# Reshaping a nanobody against a Helicobacter GP-PDE domain-containing protein

The starting design was a 115-residue nanobody, modelled against helices and adjoining loops of a GP-PDE domain-containing protein from Helicobacter. None of these binders was made or tested, so all structures and outcomes are computed predictions.

Target sequence: MLILGHPLIPSPRFIFIKNTDDIHSSTNNDIVYFEAHPKNLELAKYCFENSVNFSVVFLLHKTETDIFFLFNAFKPHYYIFKDIKQAITAQSHATNYLLDSKILFSMDLNDTELWEICAKNQIDGVISKDLILLK

Starting nanobody: QVQLVESGGGLVQAGGSLRLSCAASGFISLIDVMAWYRQAPGKEREWVAAIKLSDGRTKYADSVKGRFTISRDNAKNTVYLQMNSLKPEDTAVYYCYVPLERPYWGQGTQVTVSA

Backbone model:
């Protein structure tokens, strides 16, 4: 299971962006991120066409199915979920559809119960909630 | 927009074989995965198999492993499901599926396996 934001494990830097102008502050080893929302589809397309590593973040209480599929064509590096049930559902889809994108659950890395749930459900990874500024 | 058209369903005796086809048309340039689902009467739709068009990787549900084979013909934008050693529990409507910006489904083709 992948672990991002653990103090003893190197991880890429995650950079929040609102538009393409913000990309100029990123490097090849950075991952830009933004909300998984229809307003950001053109931003995702731009990232895909320009080989910019990006991730999309699913905020709590978003629609499960429609939002997940919005970004498939643009192959985000990570799909990041703040809801464990959404992460489990997305992992099942990613596994069954041979997606190259990885599913991450954003959590407190000290939460041992959530660690066990993620491991049992074979979630691709976890990310420290402190790396993802979107709440 | 993507259109999916299934064909090849029918009635077959247990132990027999069928080959399903799904042809994709429309705006297909971003399609990289095609999959088969099935739905038996009174049951939820279940995933059966998928193929990645770019590299040929495949994955199967445990219930069909060793009996079903998914394959592709990229020149025809078509995937196939070869179904061998058919059992009565394989009786279902089989749907082609593309996970792109939204879920795309075909109309379905009926497969009926008699005892």
């Amino acid at each position: 299971m992948l672990i991002l934001g653990h103090p003893l494990i190197p991880s890429p830097r995650f950079i929040f962006i609102k538009n393409t102008d913000d990309i100029h502050s990123s490097t090849n080893n950075d991952i830009v991120y933004f909300e998984a929302h229809p307003k950001n589809l053109e931003l995702a397309k731009y990232c895909f066409e320009n080989s910019v590593n990006f991730s999309v973040v699913f905020l709590l209480h978003k629609t499960e199915t429609d939002i997940f599929f919005l970004f498939n064509a643009f192959k985000p590096h990570y799909y990041i979920f703040k809801d464990i049930k959404q992460a489990i559902t997305a992992q099942s889809h990613a596994t069954n559809y041979l997606l190259d994108s990885k599913i991450l659950f954003s959590m407190d890395l000290n939460d041992t119960e959530l660690w066990e749930i993620c491991a049992k459900n074979q979630i691709d990874g976890v990310i420290s909630k402190d790396l993802i500024l979107l709440k | 927009q993507v259109q999916l058209v299934e064909s090849g369903g029918g009635l077959v005796q247990a132990g027999g074989s069928l080959r399903l086809s799904c042809a994709a048309s429309g705006f297909i340039s971003l399609i990289d995965v095609m999959a088969w689902y099935r739905q038996a009467p009174g049951k939820e739709r279940e995933w059966v198999a998928a193929i990645k068009l770019s590299d040929g990787r495949t994955k199967y549900a445990d219930s069909v492993k060793g009996r079903f084979t998914i394959s592709r013909d990229n020149a025809k934008n078509t995937v196939y499901l070869q179904m061998n050693s058919l059992k009565p529990e394989d009786t279902a409507v089989y749907y082609c599926y593309v996970p792109l910006e939204r879920p795309y489904w075909g109309q379905g083709t009926q497969v009926t396996v008699s005892a």

Numbering runs sequentially along each chain, without an antibody scheme. The binder's three recognition loops, CDR1 to CDR3, and part of its framework met the target. Binder Val33, Tyr37, Tyr97 and Pro99 gathered around the target's own Tyr97, while binder Trp47 lay against target Asn96 and hydrogen-bonded to its backbone. Salt bridges joined binder Lys52 and Arg57 to target Asp100, and binder Asp32 to target Lys75.

## Round 1

The first variant carried p.Val33Ile + p.Glu101Tyr. Val33 in CDR1 had rested against target Tyr97, and Glu101 in CDR3 had grazed target Phe69 and Leu70. Once both substitutions were introduced, the predicted interaction weakened, and the starting design remained the current lead. The variant could not be placed reliably, and neither change could be blamed alone.

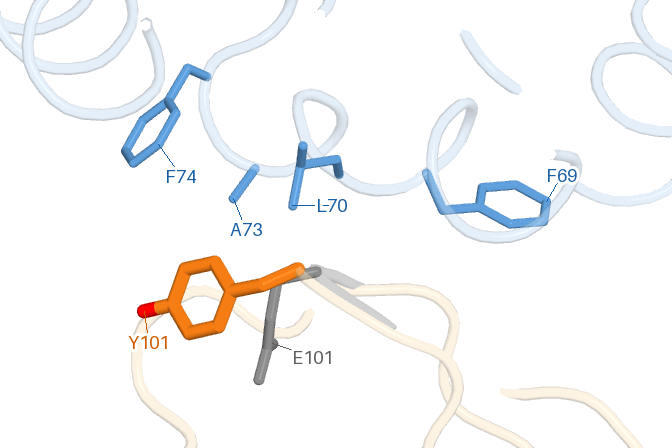
Binder p.Glu101Tyr beside target Phe69, Leu70, Ala73 and Phe74, with the old side chain gray, the new one orange and target residues blue. Only one of the repeated predictions is pictured each time, with dashes for its possible hydrogen bonds; only those that persist from model to model count as bonds in the text.

## Round 2

In CDR2, p.Arg57Leu replaced one of the salt-bridge partners of target Asp100. Owing to this substitution, the modelled complex weakened greatly, and it was dropped. No dependable pose emerged, but leucine cannot pair with a carboxylate, so losing the salt bridge was a likely cause.

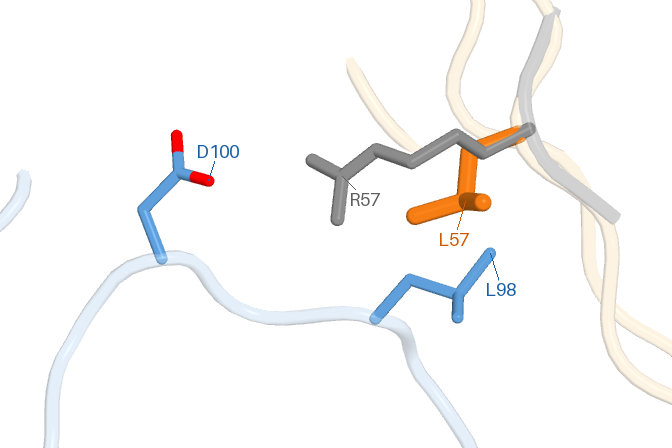
Binder p.Arg57Leu with target Leu98 and Asp100.

## Round 3

Next came p.Pro99Ile + p.Arg102Tyr in CDR3. Pro99 had sat against target Phe69 and Tyr97, while Arg102 had just reached that phenylalanine. The variant's predicted grip was looser than the current lead's, and it was set aside. With its placement uncertain, no contacts explained the loss.

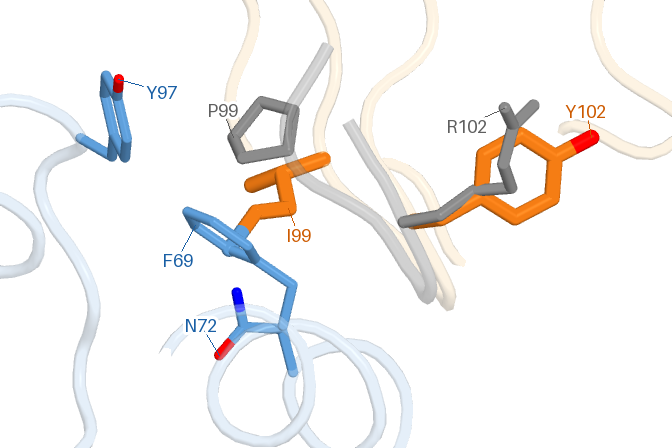
Binder p.Pro99Ile + p.Arg102Tyr with target Phe69, Asn72 and Tyr97.

## Round 4

The pair p.Val33Leu + p.Ala50Trp enlarged two binder side chains. Val33 had contacted target Tyr97, and Ala50 in CDR2 had brushed target Asn96 and Leu98. Edited this way, the binder was expected to bind much less strongly, so the current lead stood. Crowding by the bulky tryptophan was plausible, though there was no trustworthy pose to show it.

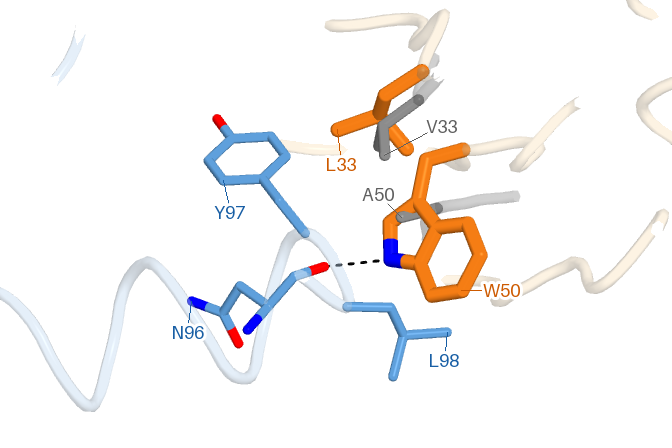
Binder p.Val33Leu + p.Ala50Trp with target Asn96, Tyr97 and Leu98.

## Round 5

With p.Arg57Gly, the binder gave up the whole side chain that had reached from this position to target Asp100. Once glycine was in place, the computed interaction weakened sharply, and arginine was retained. The pose was unresolved, but similar losses with leucine and glycine pointed to the missing charge.

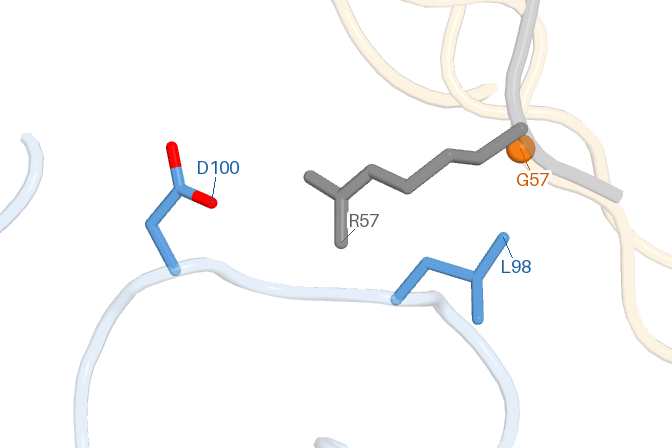
Binder p.Arg57Gly with target Leu98 and Asp100.

## Round 6

Both CDR2 partners of target Asp100 changed in p.Lys52Gln + p.Arg57Glu. Lys52 had also lain against target Leu98 and hydrogen-bonded to its backbone. Owing to the pair, the predicted complex became far weaker, and neither was kept. Although the geometry was uncertain, replacing two positive groups with a neutral and a negative one probably turned attraction into repulsion.

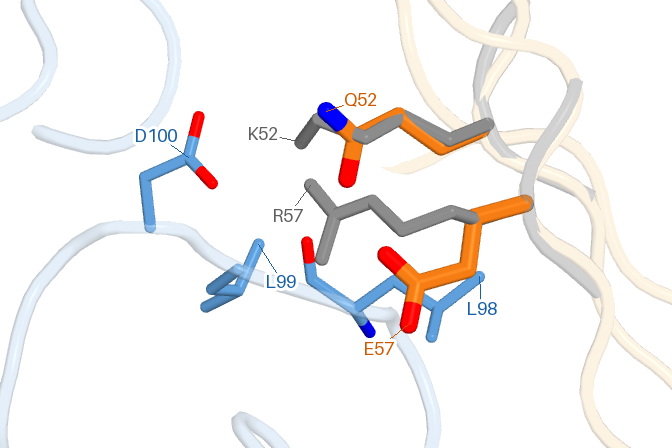
Binder p.Lys52Gln + p.Arg57Glu, laid onto the earlier design's pose, with target Leu98, Leu99 and Asp100.

## Round 7

In CDR1, p.Leu30Ser + p.Val33Ile altered residues that had leaned on target Ala73 and Tyr97, respectively. This variant's modelled grip was far looser, and it was discarded. It had no reliable pose. Serine may have sacrificed nonpolar contact, and a larger residue at binder position 33 had again accompanied a loss, though never as the only change.

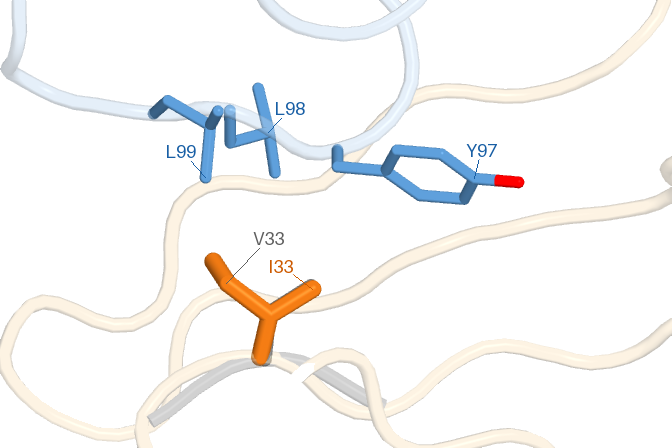
Binder p.Val33Ile with target Tyr97, Leu98 and Leu99.

## Round 8

The substitutions p.Ala50Asn + p.Ile51Met changed neighbours in CDR2. Both had lightly touched target Leu98, and Ala50 also target Asn96. So edited, the binder was predicted to bind far less strongly, and the current lead stayed. No clear pose resulted. Taken with round 4, this suggested limited room at binder position 50, without isolating that effect.

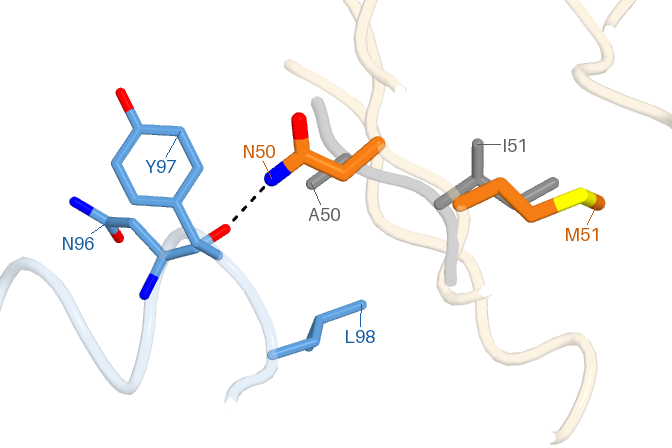
Binder p.Ala50Asn + p.Ile51Met with target Asn96, Tyr97 and Leu98.

## Round 9

The pair p.Leu30Ser + p.Lys52Ala shortened two binder side chains. Leu30 had met target Ala73, and Lys52 had engaged target Leu98 and Asp100. Once these were introduced, the predicted interaction weakened severely, and both were abandoned. The variant could not be positioned with confidence. Alanine can supply neither lysine's salt bridge nor its side-chain hydrogen bond, although the serine may also have contributed.

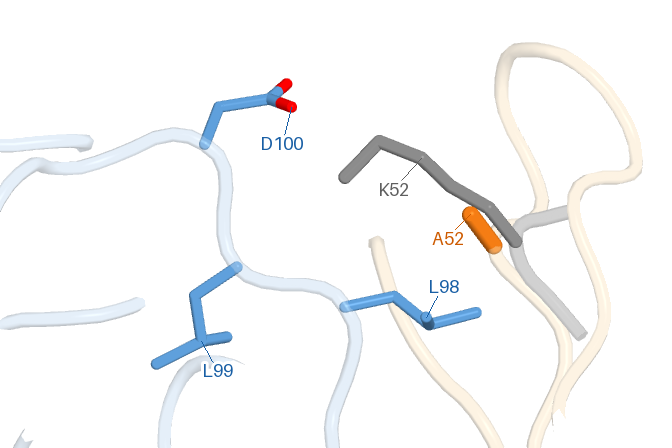
Binder p.Lys52Ala with target Leu98, Leu99 and Asp100.

## Round 10

In CDR3, p.Glu101Asp + p.Arg102Lys preserved both charges. Both old residues had skimmed target Phe69, and Glu101 also target Leu70. With these substitutions, the modelled complex held about as well as before, and the current lead was unchanged. The new residues made the same faint contacts, suggesting that these charged side chains added little to the interface.

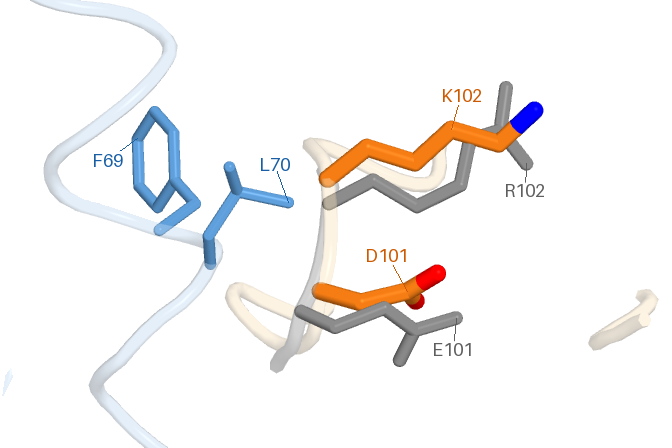
Binder p.Glu101Asp + p.Arg102Lys with target Phe69 and Leu70.

## Round 11

The single substitution p.Thr58Asp put a negative charge in CDR2, where threonine had grazed target Leu98. The variant's computed grip was looser, and it was not kept. Asp58 still grazed that leucine, but binder Pro99 lost its packing against target Tyr97. Binder Asp32 lost both its salt bridge to target Lys75 and its unfavorable closeness to target Asp100. The added charge may therefore have shifted how the whole binder sat.

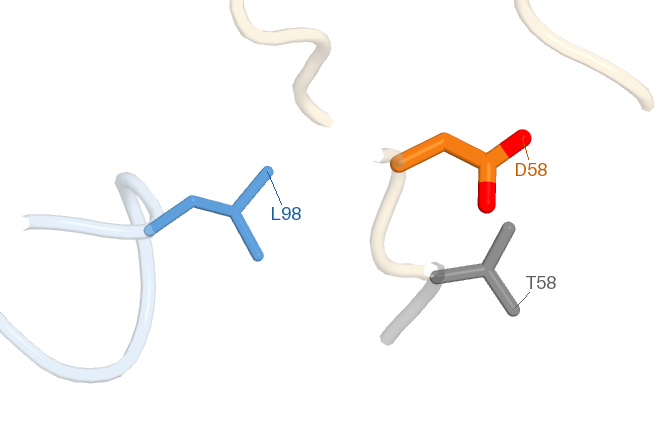
Binder p.Thr58Asp with target Leu98.

## Round 12

Two methionines entered CDR3 through p.Leu100Met + p.Pro103Met. Leu100 had rested on target Ala73, and Pro103 had brushed target Phe69. With this pair, the binder was expected to bind less strongly, so neither was adopted. The pose was uncertain. Proline restricts the backbone, and removing it at position 103 may have loosened the loop.

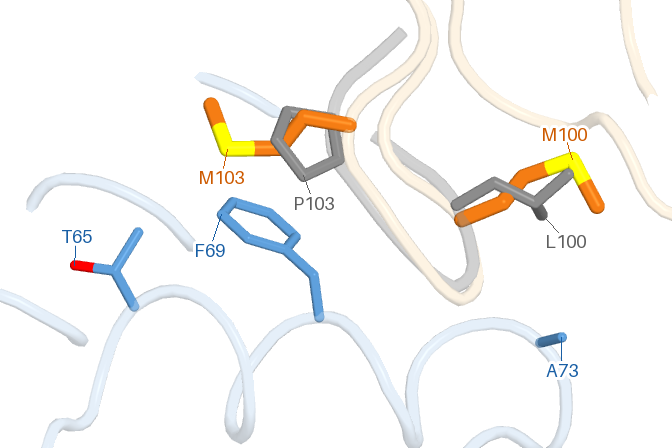
Binder p.Leu100Met + p.Pro103Met with target Thr65, Phe69 and Ala73.

## Round 13

The substitution p.Pro99Glu replaced the CDR3 proline lying against target Phe69 and Tyr97. Once it was introduced, the predicted interaction strengthened, and this variant became the current lead.

Glu99 kept both contacts, added packing and hydrogen bonds with target Asn72 and His93, and hydrogen-bonded through its backbone to target Tyr97. That tyrosine also gained a bond from binder Val33's backbone and contact with binder Ala35, while losing its bond and packing with binder Tyr37. Against target Leu98, binder Ala50 gained packing and Lys52 lost it. Since isoleucine had not helped in round 3, albeit with a second change, glutamate's polar reach probably mattered beyond simply removing proline.

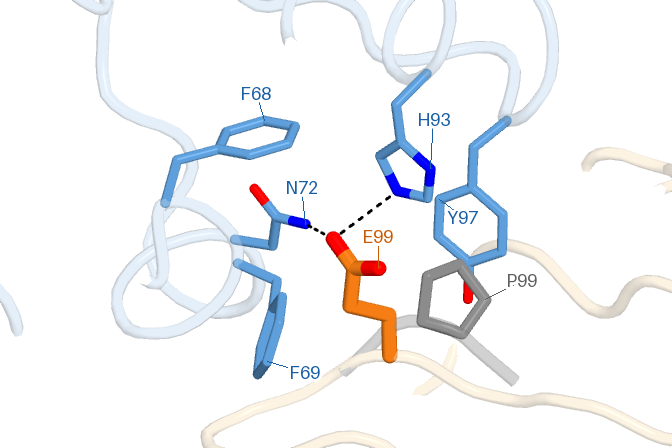
Binder p.Pro99Glu with target Phe69, Asn72, His93 and Tyr97.

## Round 14

The current lead then received p.Thr58His + p.Tyr97Leu. Binder Thr58 had just reached target Leu98, and binder Tyr97 in CDR3 had pressed against target Tyr97. With both changes, the computed complex stayed about as strong, and they were not carried forward. His58 remained peripheral, and Leu97 only grazed the target tyrosine. Binder Glu99 lost packing with target Asn72, but gains such as binder Leu30 meeting target Phe48 may have compensated.

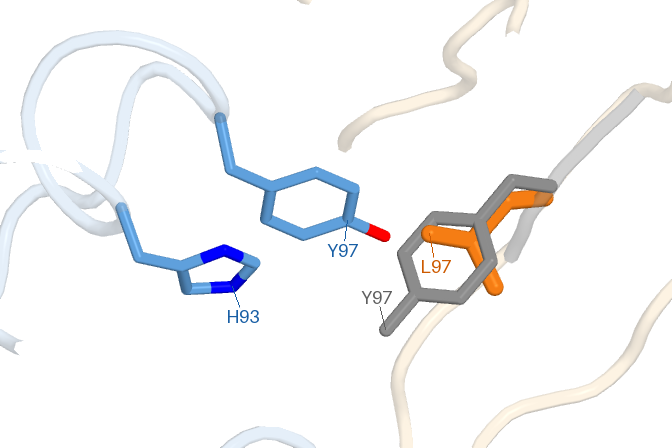
Binder p.Tyr97Leu with target His93 and Tyr97.

## Round 15

Next was p.Lys52Leu + p.Val98Thr. Binder Lys52 had bonded to target Asp100 and the backbone of target Leu98, while Val98 in CDR3 had skimmed target Tyr97. The variant's predicted grip was much looser, and the current lead stood. No dependable pose was found, but leucine's inability to replace lysine's polar bonds was a likely explanation, consistent with rounds 6 and 9.

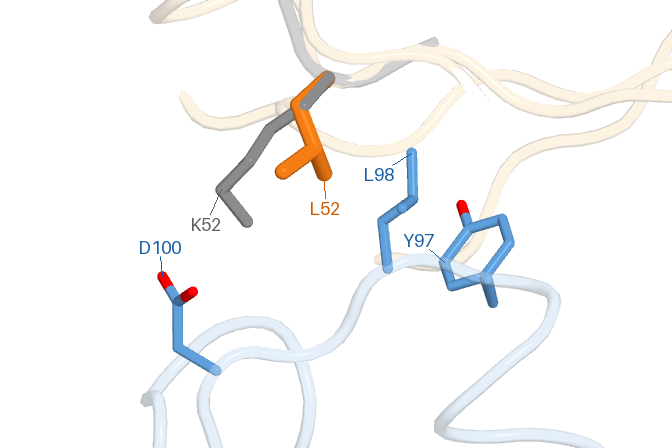
Binder p.Lys52Leu, laid onto the earlier design's pose, with target Tyr97, Leu98 and Asp100.

## Round 16

The pair p.Val33Ser + p.Glu101Phe revisited the binder positions of round 1. Val33 had contacted target Tyr97 through packing and its own backbone hydrogen bond, while Glu101 had only brushed target Phe69 and Leu70. Thus edited, the binder was predicted to bind more strongly, and it became the current lead.

Ser33 kept valine's contacts and added a hydrogen bond to the backbone of target Tyr97. Phe101 settled against target Leu70, Ala73 and Phe74 and formed a backbone-to-backbone bond with target Phe69. Binder Lys52 also regained packing against target Leu98. An aromatic ring plausibly suited the nonpolar patch, so the loss in round 1 may have reflected the accompanying isoleucine or tyrosine's hydroxyl. Neither new residue could be credited alone.

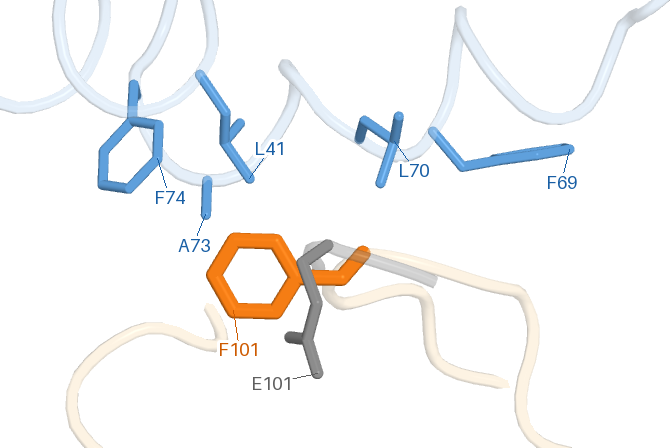
Binder p.Glu101Phe with target Leu41, Phe69, Leu70, Ala73 and Phe74.

## Round 17

In p.Ile51Val + p.Leu100Arg, the binder's old isoleucine had grazed target Leu98, and its leucine had lain against target Ala73. Owing to the pair, the modelled complex strengthened, giving a new current lead. Val51 still made only faint contact, Arg100 had no stable target partner, and binder Leu30 gained packing against target Phe48 and Ala73. The substituted residues' own contacts did not explain the gain, which may have been indirect.

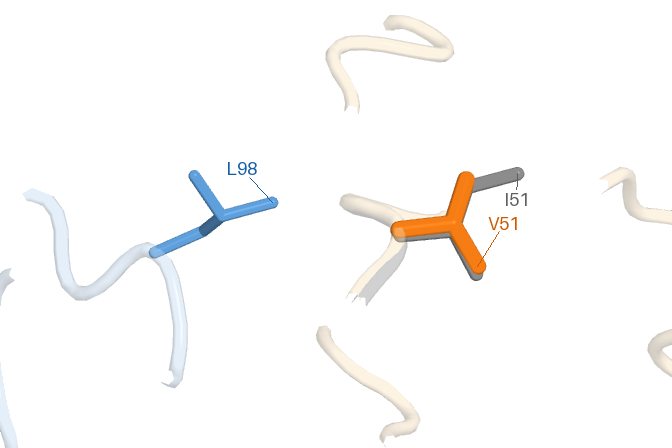
Binder p.Ile51Val with target Leu98.

## Round 18

The substitutions p.Ser33Gly + p.Lys52Gly removed two binder side chains. Serine had bonded to and rested against target Tyr97, and lysine had held target Leu98 and Asp100. This variant's predicted grip was far looser, and it was rejected. Gly33 kept only its backbone hydrogen bond, and Gly52 scarcely reached target Leu98. Binder Arg57 took up the contacts with that leucine, while binder Asp55 came near the like-charged target Asp100. Lost bonds and added repulsion probably both contributed.

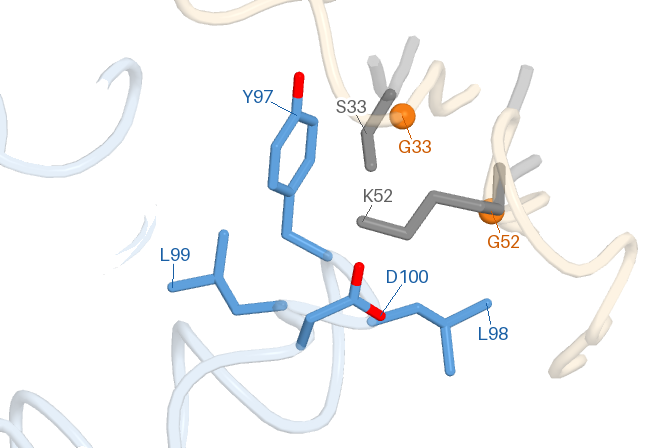
Binder p.Ser33Gly + p.Lys52Gly with target Tyr97, Leu98, Leu99 and Asp100.

## What the target wants from a binder

The best design came from round 17 and carried p.Val33Ser + p.Ile51Val + p.Pro99Glu + p.Leu100Arg + p.Glu101Phe. It was predicted to bind far better than the start, with a confidently modelled interface.

Final nanobody: QVQLVESGGGLVQAGGSLRLSCAASGFISLIDSMAWYRQAPGKEREWVAAVKLSDGRTKYADSVKGRFTISRDNAKNTVYLQMNSLKPEDTAVYYCYVERFRPYWGQGTQVTVSA

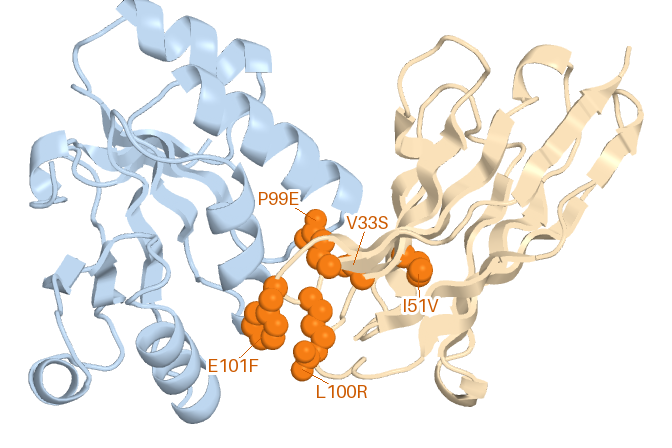
The whole final complex, with the target pale blue, the binder pale orange and side chains that differ from the start as orange spheres.

The predictions favored positive side chains at binder positions 52 and 57, facing target Asp100. Around target Tyr97, they favored a small hydrogen-bonding serine at binder position 33, alanine at 50, and glutamate at 99 to reach target Asn72 and His93. The nonpolar patch of target Leu70, Ala73 and Phe74 was best matched by binder Phe101, with binder Leu30 covering target Phe48 and Ala73. Among the gains, only Glu99 was isolated by a single substitution.

The predictions argued against removing either positive partner of target Asp100 or placing aspartate at binder position 58. More tentatively, because these changes always came in pairs, they also disfavored serine at binder position 30 and larger side chains at 33 or 50.